The target is a putative hydrolase from Sphingobium: MHPAFGQKLAGRDYVERPGAYAFILDAEGRLALIRPQAGRHFLPGGGIEAGETPTDCLLREIVEEMGWRGRVTAELGQATLFTQGIDGRCWTIRAHYFRADLIERLPMDGEHDCLWMAPSHAAPLLTRESDRWALGRFLLGRAD

The starting nanobody, numbered sequentially along its chain, is: EVQLVESGGGLVQAGGSLRLSCVASGITIDDNFQAWYRQPPGNERDWVATILGSGTNYADSVKGRFTVSRDNAKNTLYLQMNSLEPEDTATYYCWDDPHNIWGQGTLVTVSS

Computed backbone of the complex, before any changes:
Amino acid sequence: MHPAFGQKLAGRDYVERPGAYAFILDAEGRLALIRPQAGRHFLPGGGIEAGETPTDCLLREIVEEMGWRGRVTAELGQATLFTQGIDGRCWTIRAHYFRADLIERLPMDGEHDCLWMAPSHAAPLLTRESDRWALGRFLLGRAD
Amino acid sequence: EVQLVESGGGLVQAGGSLRLSCVASGITIDDNFQAWYRQPPGNERDWVATILGSGTNYADSVKGRFTVSRDNAKNTLYLQMNSLEPEDTATYYCWDDPHNIWGQGTLVTVSS
């Protein structure tokens, strides 16, 4: 059973948005967060495009957002988030969570600021409730 | 209104014990994600303990000395602190998700 977060508003059309997101640690055990703008923090990852598996999506997003080739090392579970974008569009996000490692830095810059912090400090900062829940499970050492 | 209220702080000698309580109102504490943090004087807020469902985890500096627990019937999160050290002196805060809210804090002072 996948947990669900947020509140689905009555009478609104929700568009499905499957996505893949990762917990990535550095050698010091710090967790990577993506900050596309001040005050908003996310796990590395994004929406699954046509023809991609969740793993394909995650590895592509790590390249795009961080400038690294990554490797998935564990599947950690799934969650659903009902949310509304700034344009008023309503989304049902089907989030797939993974553990991943950075393997090789590529000759490119990532698209967003990347912050590294103790995983235990990240939970109150993450914008999405589903990401906070997933981080809580990660902190307990649970794998699928 | 949704609130978390910590209590049980105070002055204690090194080696002593305290039990902190965090009472929730306006929400029901269940098997969700809660944590304790602490802020030593003049320092950043540091993580102390996490509880999610029946699972718990602790900062290395408190492992074996502190225990987090929850009583859903009393809508209360607890932190049992044993073998207190002067370095444990801090304001202690509880945090609750899904609401992403903090309590007001309770001061613990451990004298040598």

All structures and effects described here are a model's predictions, plausible but untested by experiment.

The first variant combines T50→V in the binder's CDR2 with D97→S in CDR3. T50 only grazes the target's L139 and L140, while D97 forms a salt bridge with target R132 but lies near the like-charged E129. The predicted effect is strongly positive, and this becomes the parent sequence. V50 rests against L139, and S97 hydrogen-bonds to R132 through the backbone. A better hydrophobic match and relief from charge repulsion may both contribute, evidently outweighing the lost salt bridge.

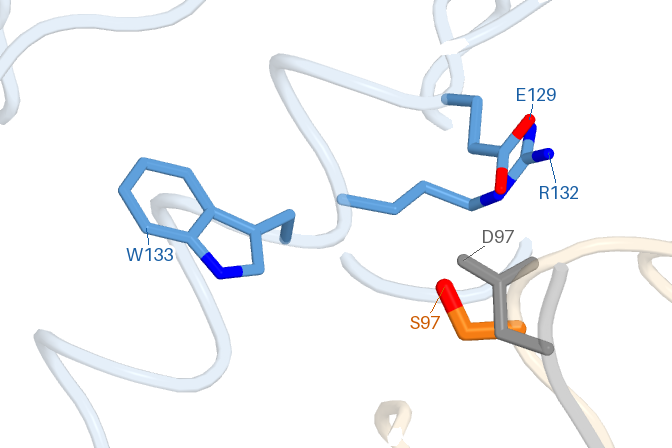
D97→S beside target E129, R132 and W133, with the old side chain gray, the new one orange and target residues blue. Dashes in these pictures mark polar contacts in a single prediction; the text goes by what most predictions agree on, which may be fewer bonds.

Next come G55→K in CDR2 and P98→V in CDR3. The glycine brushes target L140, and the proline lightly touches E129 and R132. Here the predicted effect is negative, and neither is kept. K55 lies against L140, and V98 makes a backbone hydrogen bond to R132. These gains do not explain the decline, though the CDR2 turn may need glycine's flexibility.

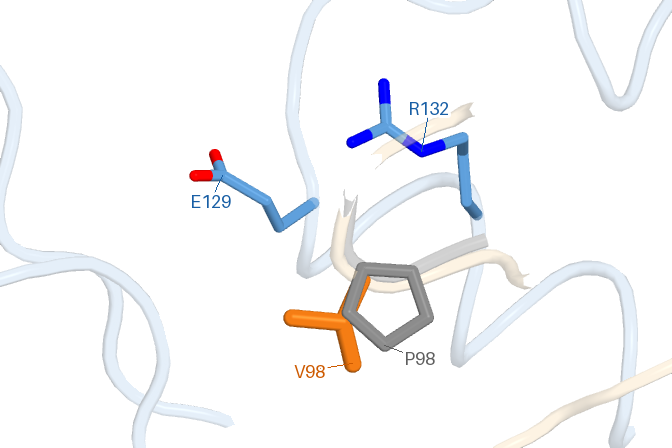
P98→V with target E129 and R132.

H99→K replaces a CDR3 residue that has no lasting contact with the target. The model predicts a positive effect, and K99 joins the parent sequence. The lysine makes no lasting contact either, although the binder's framework E44 now leans on target H121. Any benefit is probably indirect, through loop shape or overall charge.

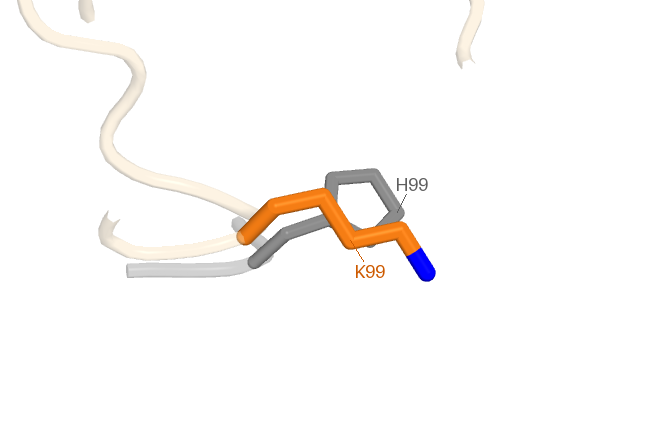
H99→K, with no target residue near enough to draw.

F33→Y in CDR1 is paired with L52→D in CDR2. F33 sits against target R132 and G136, and L52 covers W133, G136, R137 and L140. The predicted effect is strongly negative. The model cannot place this binder reliably, so there are no new contacts to read. Burying a carboxylate on a largely nonpolar helix face is a likely cost, but the tyrosine may share the blame.

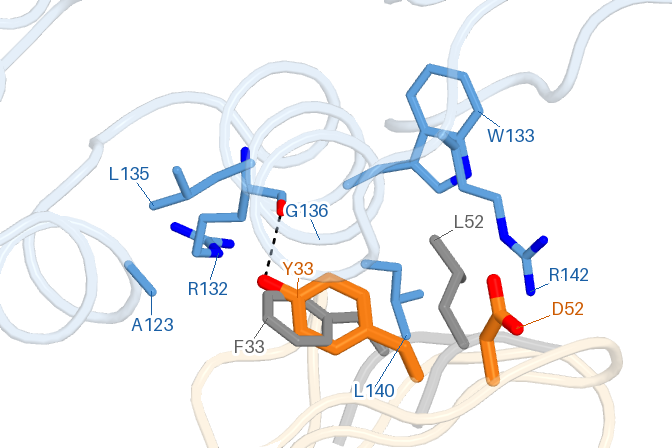
F33→Y and L52→D among target R132, W133, G136 and L140.

Another variant combines F33→Y with N57→K in CDR2. Alongside F33's contacts with R132 and G136, N57 hydrogen-bonds to the backbone of target L139 and touches L140 and A143. The effect comes out negative in the prediction, and the parent sequence stands. Y33 keeps the phenylalanine's partners, while K57 bonds to the backbone of L139 and R142 and forms a salt bridge with D144. Binder V50, however, loses L139. The added hydroxyl may suit its site poorly, though the two replacements cannot be separated here.

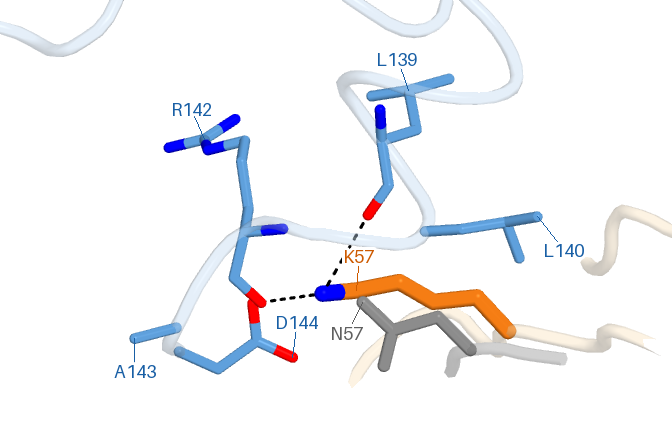
N57→K with target L139, L140, R142, A143 and D144.

With F33→W and P98→V, the ring over target R132 and G136 grows, and the proline skimming E129 and R132 is replaced. A large negative effect is predicted. W33 reaches A123, W133 and L139 as well and hydrogen-bonds to the R132 backbone, while V98 also bonds to R132. But binder V50 loses L139 and L52 loses G136, which suggests that the indole gains its contacts by crowding out its neighbors.

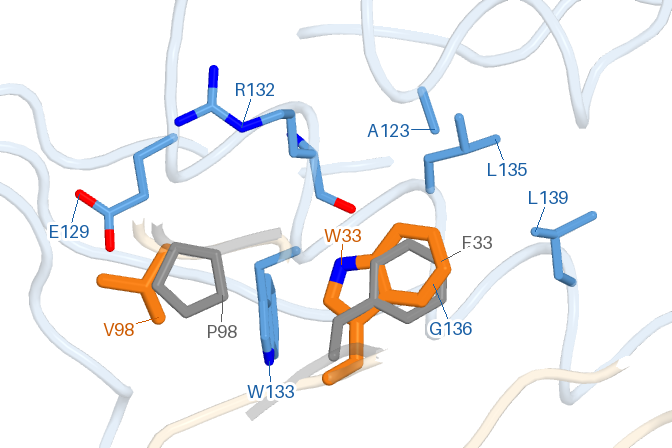
F33→W and P98→V near target A123, E129, R132, W133, G136 and L139.

G55→F and S97→Y put aromatic rings in place of the glycine at the edge of target L140 and the serine bonded to R132. For this pair the predicted effect is sharply negative. No dependable binding arrangement emerges. Tyrosine may be too big for the space beside R132, or phenylalanine may strain the CDR2 turn.

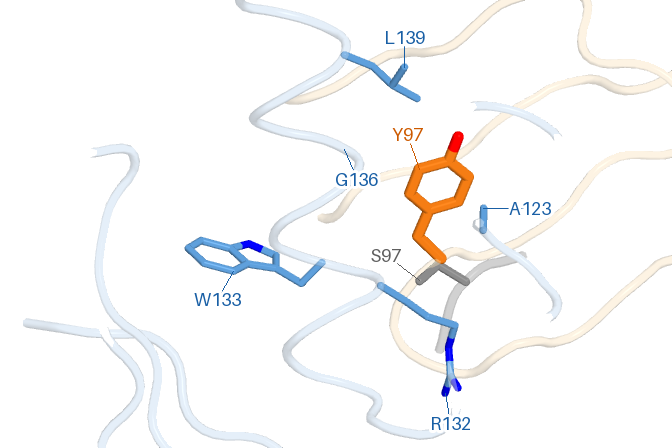
S97→Y with target A123, R132, W133, G136 and L139.

F33→R, made alone, exchanges the ring on target R132 and G136 for a long, charged side chain. Its predicted effect is strongly negative. The model no longer settles on a position for the binder, presumably because arginine gives up flat, nonpolar packing and brings a positive charge next to R132.

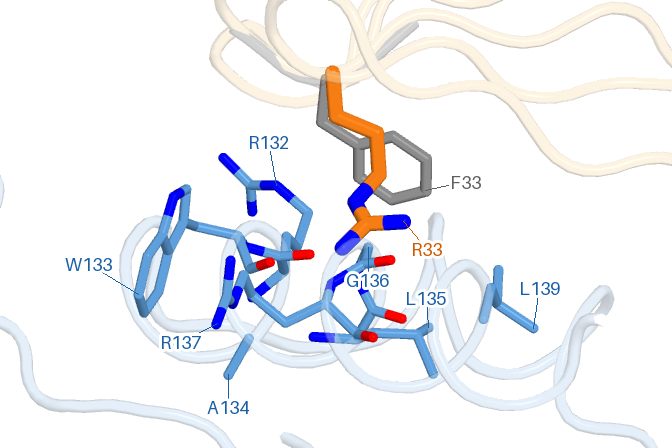
F33→R laid onto the parent's pose, with target R132 through R137 and L139.

N57→K and P98→V are now tried together. N57 holds the backbone of target L139 and touches L140 and A143, while P98 only skims E129 and R132. The predicted effect is positive, and both enter the parent sequence, alongside V50, S97 and K99. K57 retains the bond to L139, V98 makes a backbone hydrogen bond to R132, and binder F33 now reaches target L135. Valine has the backbone NH that proline lacks, which could help anchor CDR3, though neither replacement is tested alone. In hindsight, the earlier setbacks with these two may owe more to their partners at positions 33 and 55.

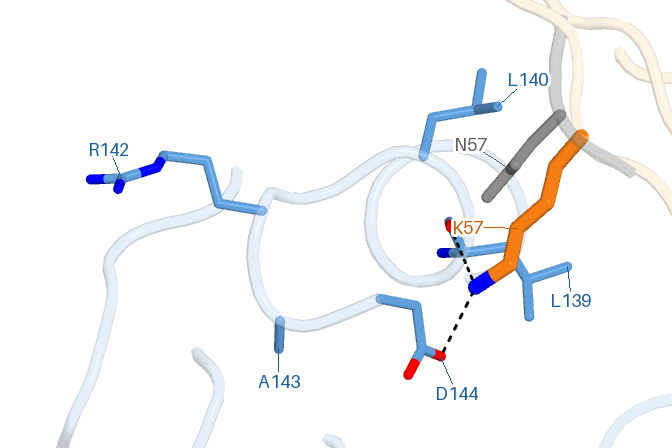
N57→K beside target L139, L140, R142, A143 and D144.

F33→V shortens a side chain that now spans target R132, L135, G136 and L139. The prediction shows a large negative effect. V33 touches only W133 and G136, and binder L52 slips off G136. Nonpolar character alone seems insufficient: since G136 has no side chain, it leaves a hollow in the helix surface that a ring probably fills better.

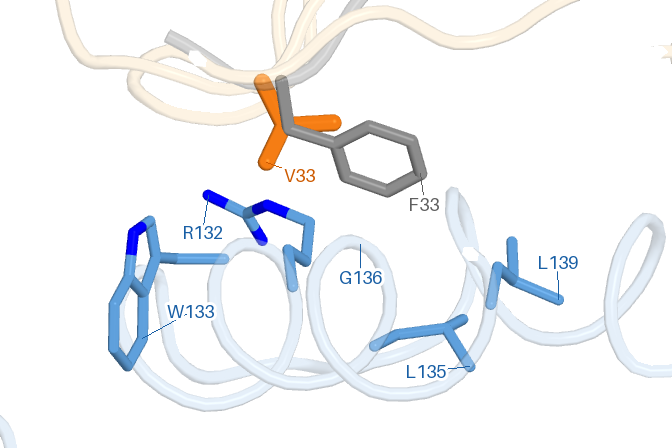
F33→V with target R132, W133, L135, G136 and L139.

The next variant carries F33→L and S97→R, altering both the ring on that same patch and the serine bonded to target R132. The predicted effect is heavily negative. The complex is too uncertain for contacts to be assigned. Leucine may fill the hollow less well, and R97 would bring bulk and like charge to R132.

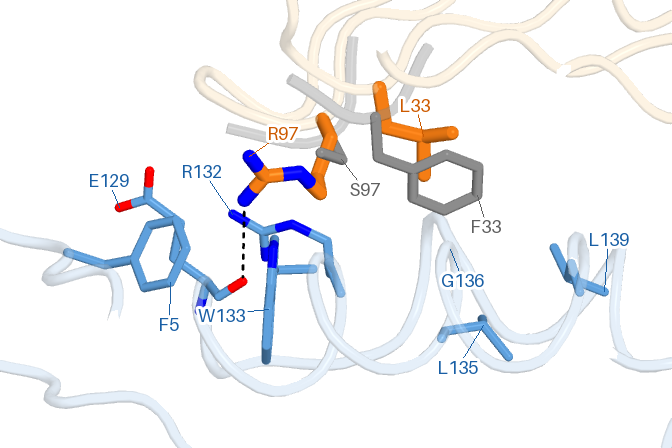
F33→L and S97→R near target F5, E129, R132, W133, L135, G136 and L139.

F33→G removes the side chain lying over target G136 and its neighbors, and S97→T adds a methyl group at the residue bonded to R132. Together they have a strongly negative predicted effect. T97 keeps the backbone bond, but G33 makes no stable contact. Binder N32 meets target F5 and W133, while framework Y37, D46 and W47 lose contacts with S120. The binder appears to shift, plausibly for want of the ring.

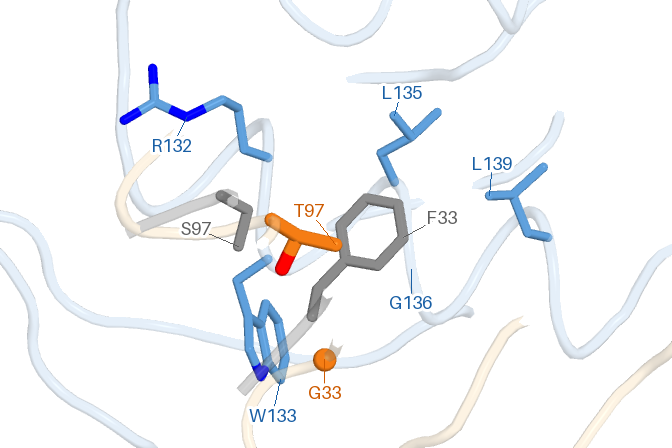
F33→G and S97→T with target R132, W133, L135, G136 and L139.

In CDR3, V98→Y is combined with N100→W. V98 has its backbone bond to target R132, and N100 fits against P124 and R132 while hydrogen-bonding to the P124 backbone. The effect is predicted to be strongly negative. The model finds no convincing way to seat the binder. Two large rings may overcrowd the loop, and tryptophan is unlikely to reproduce the asparagine's bond.

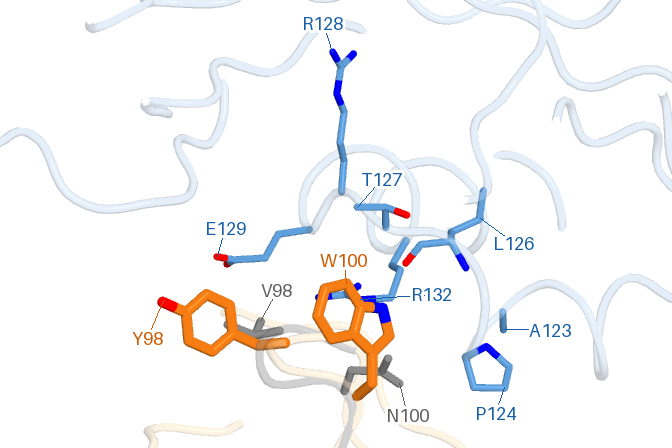
V98→Y and N100→W laid onto the parent's pose, with target A123, P124 and L126 through R132.

V50→A and N100→G trim two side chains: the valine, now only just reaching target L139 and L140, and the asparagine held against P124 and R132. This gives a large negative effect in the model. A50 has no persistent contact, G100 merely brushes R132, and binder F33 loses R132 and L135. The missing bond to P124 and the thinner packing could both loosen the interface.

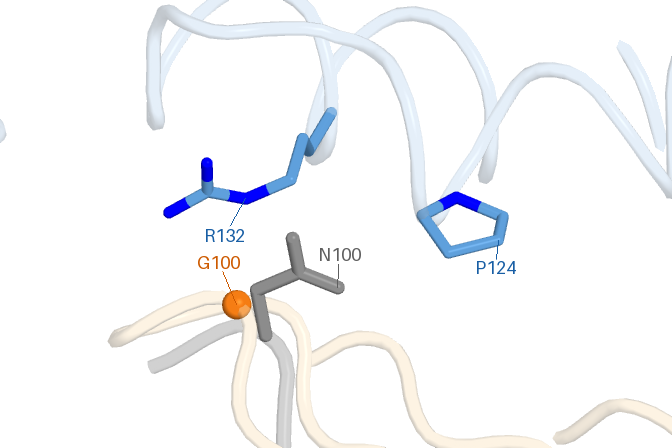
N100→G with target P124 and R132.

V50→I and S97→V each add nonpolar bulk, where V50 grazes target L139 and L140 and S97 bonds to R132. The predicted effect is strongly negative. Yet I50 packs against both leucines, and V97 keeps the backbone bond while pressing on R132. Binder F33 loses L135 and W95 loses R132, so the extra volume may displace more useful contacts, although the contacts alone hardly explain so large a drop.

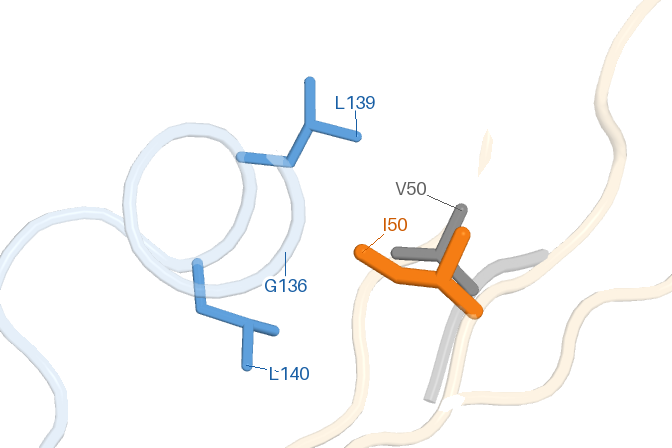
V50→I with target G136, L139 and L140.

The best design overall carries T50→V, N57→K, D97→S, P98→V and H99→K. It is predicted to be much better than the start, with a confidently modelled interface: EVQLVESGGGLVQAGGSLRLSCVASGITIDDNFQAWYRQPPGNERDWVAVILGSGTKYADSVKGRFTVSRDNAKNTLYLQMNSLEPEDTATYYCWDSVKNIWGQGTLVTVSS

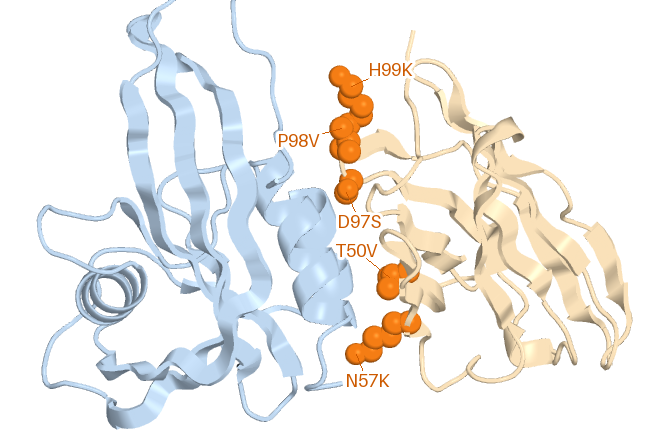
The final complex, with the target pale blue, the binder pale orange and the side chains that differ from the start as orange spheres.

Against this target, the predictions favor a close nonpolar fit along the helix from R132 to L140. Binder position 33 wants phenylalanine over G136, since every variant that changes it does worse. L52 and a modestly sized V50 complete that patch, with K57 bonded to the L139 backbone and glycine retained at 55. Around target R132, the favored CDR3 has a small, neutral S97 and V98 making backbone hydrogen bonds, N100 bonded to P124, and lysine at the noncontacting position 99. Binder W95 and W102 cover P124, while framework Y37, E44, D46 and W47 hold target S120 and H121, though none of these six is varied. The predictions argue against charge at 33, 52 or 97, extra bulk at 50 or in CDR3, and stripping the side chains at 33, 50 or 100, with the caution that much of this evidence comes from paired replacements.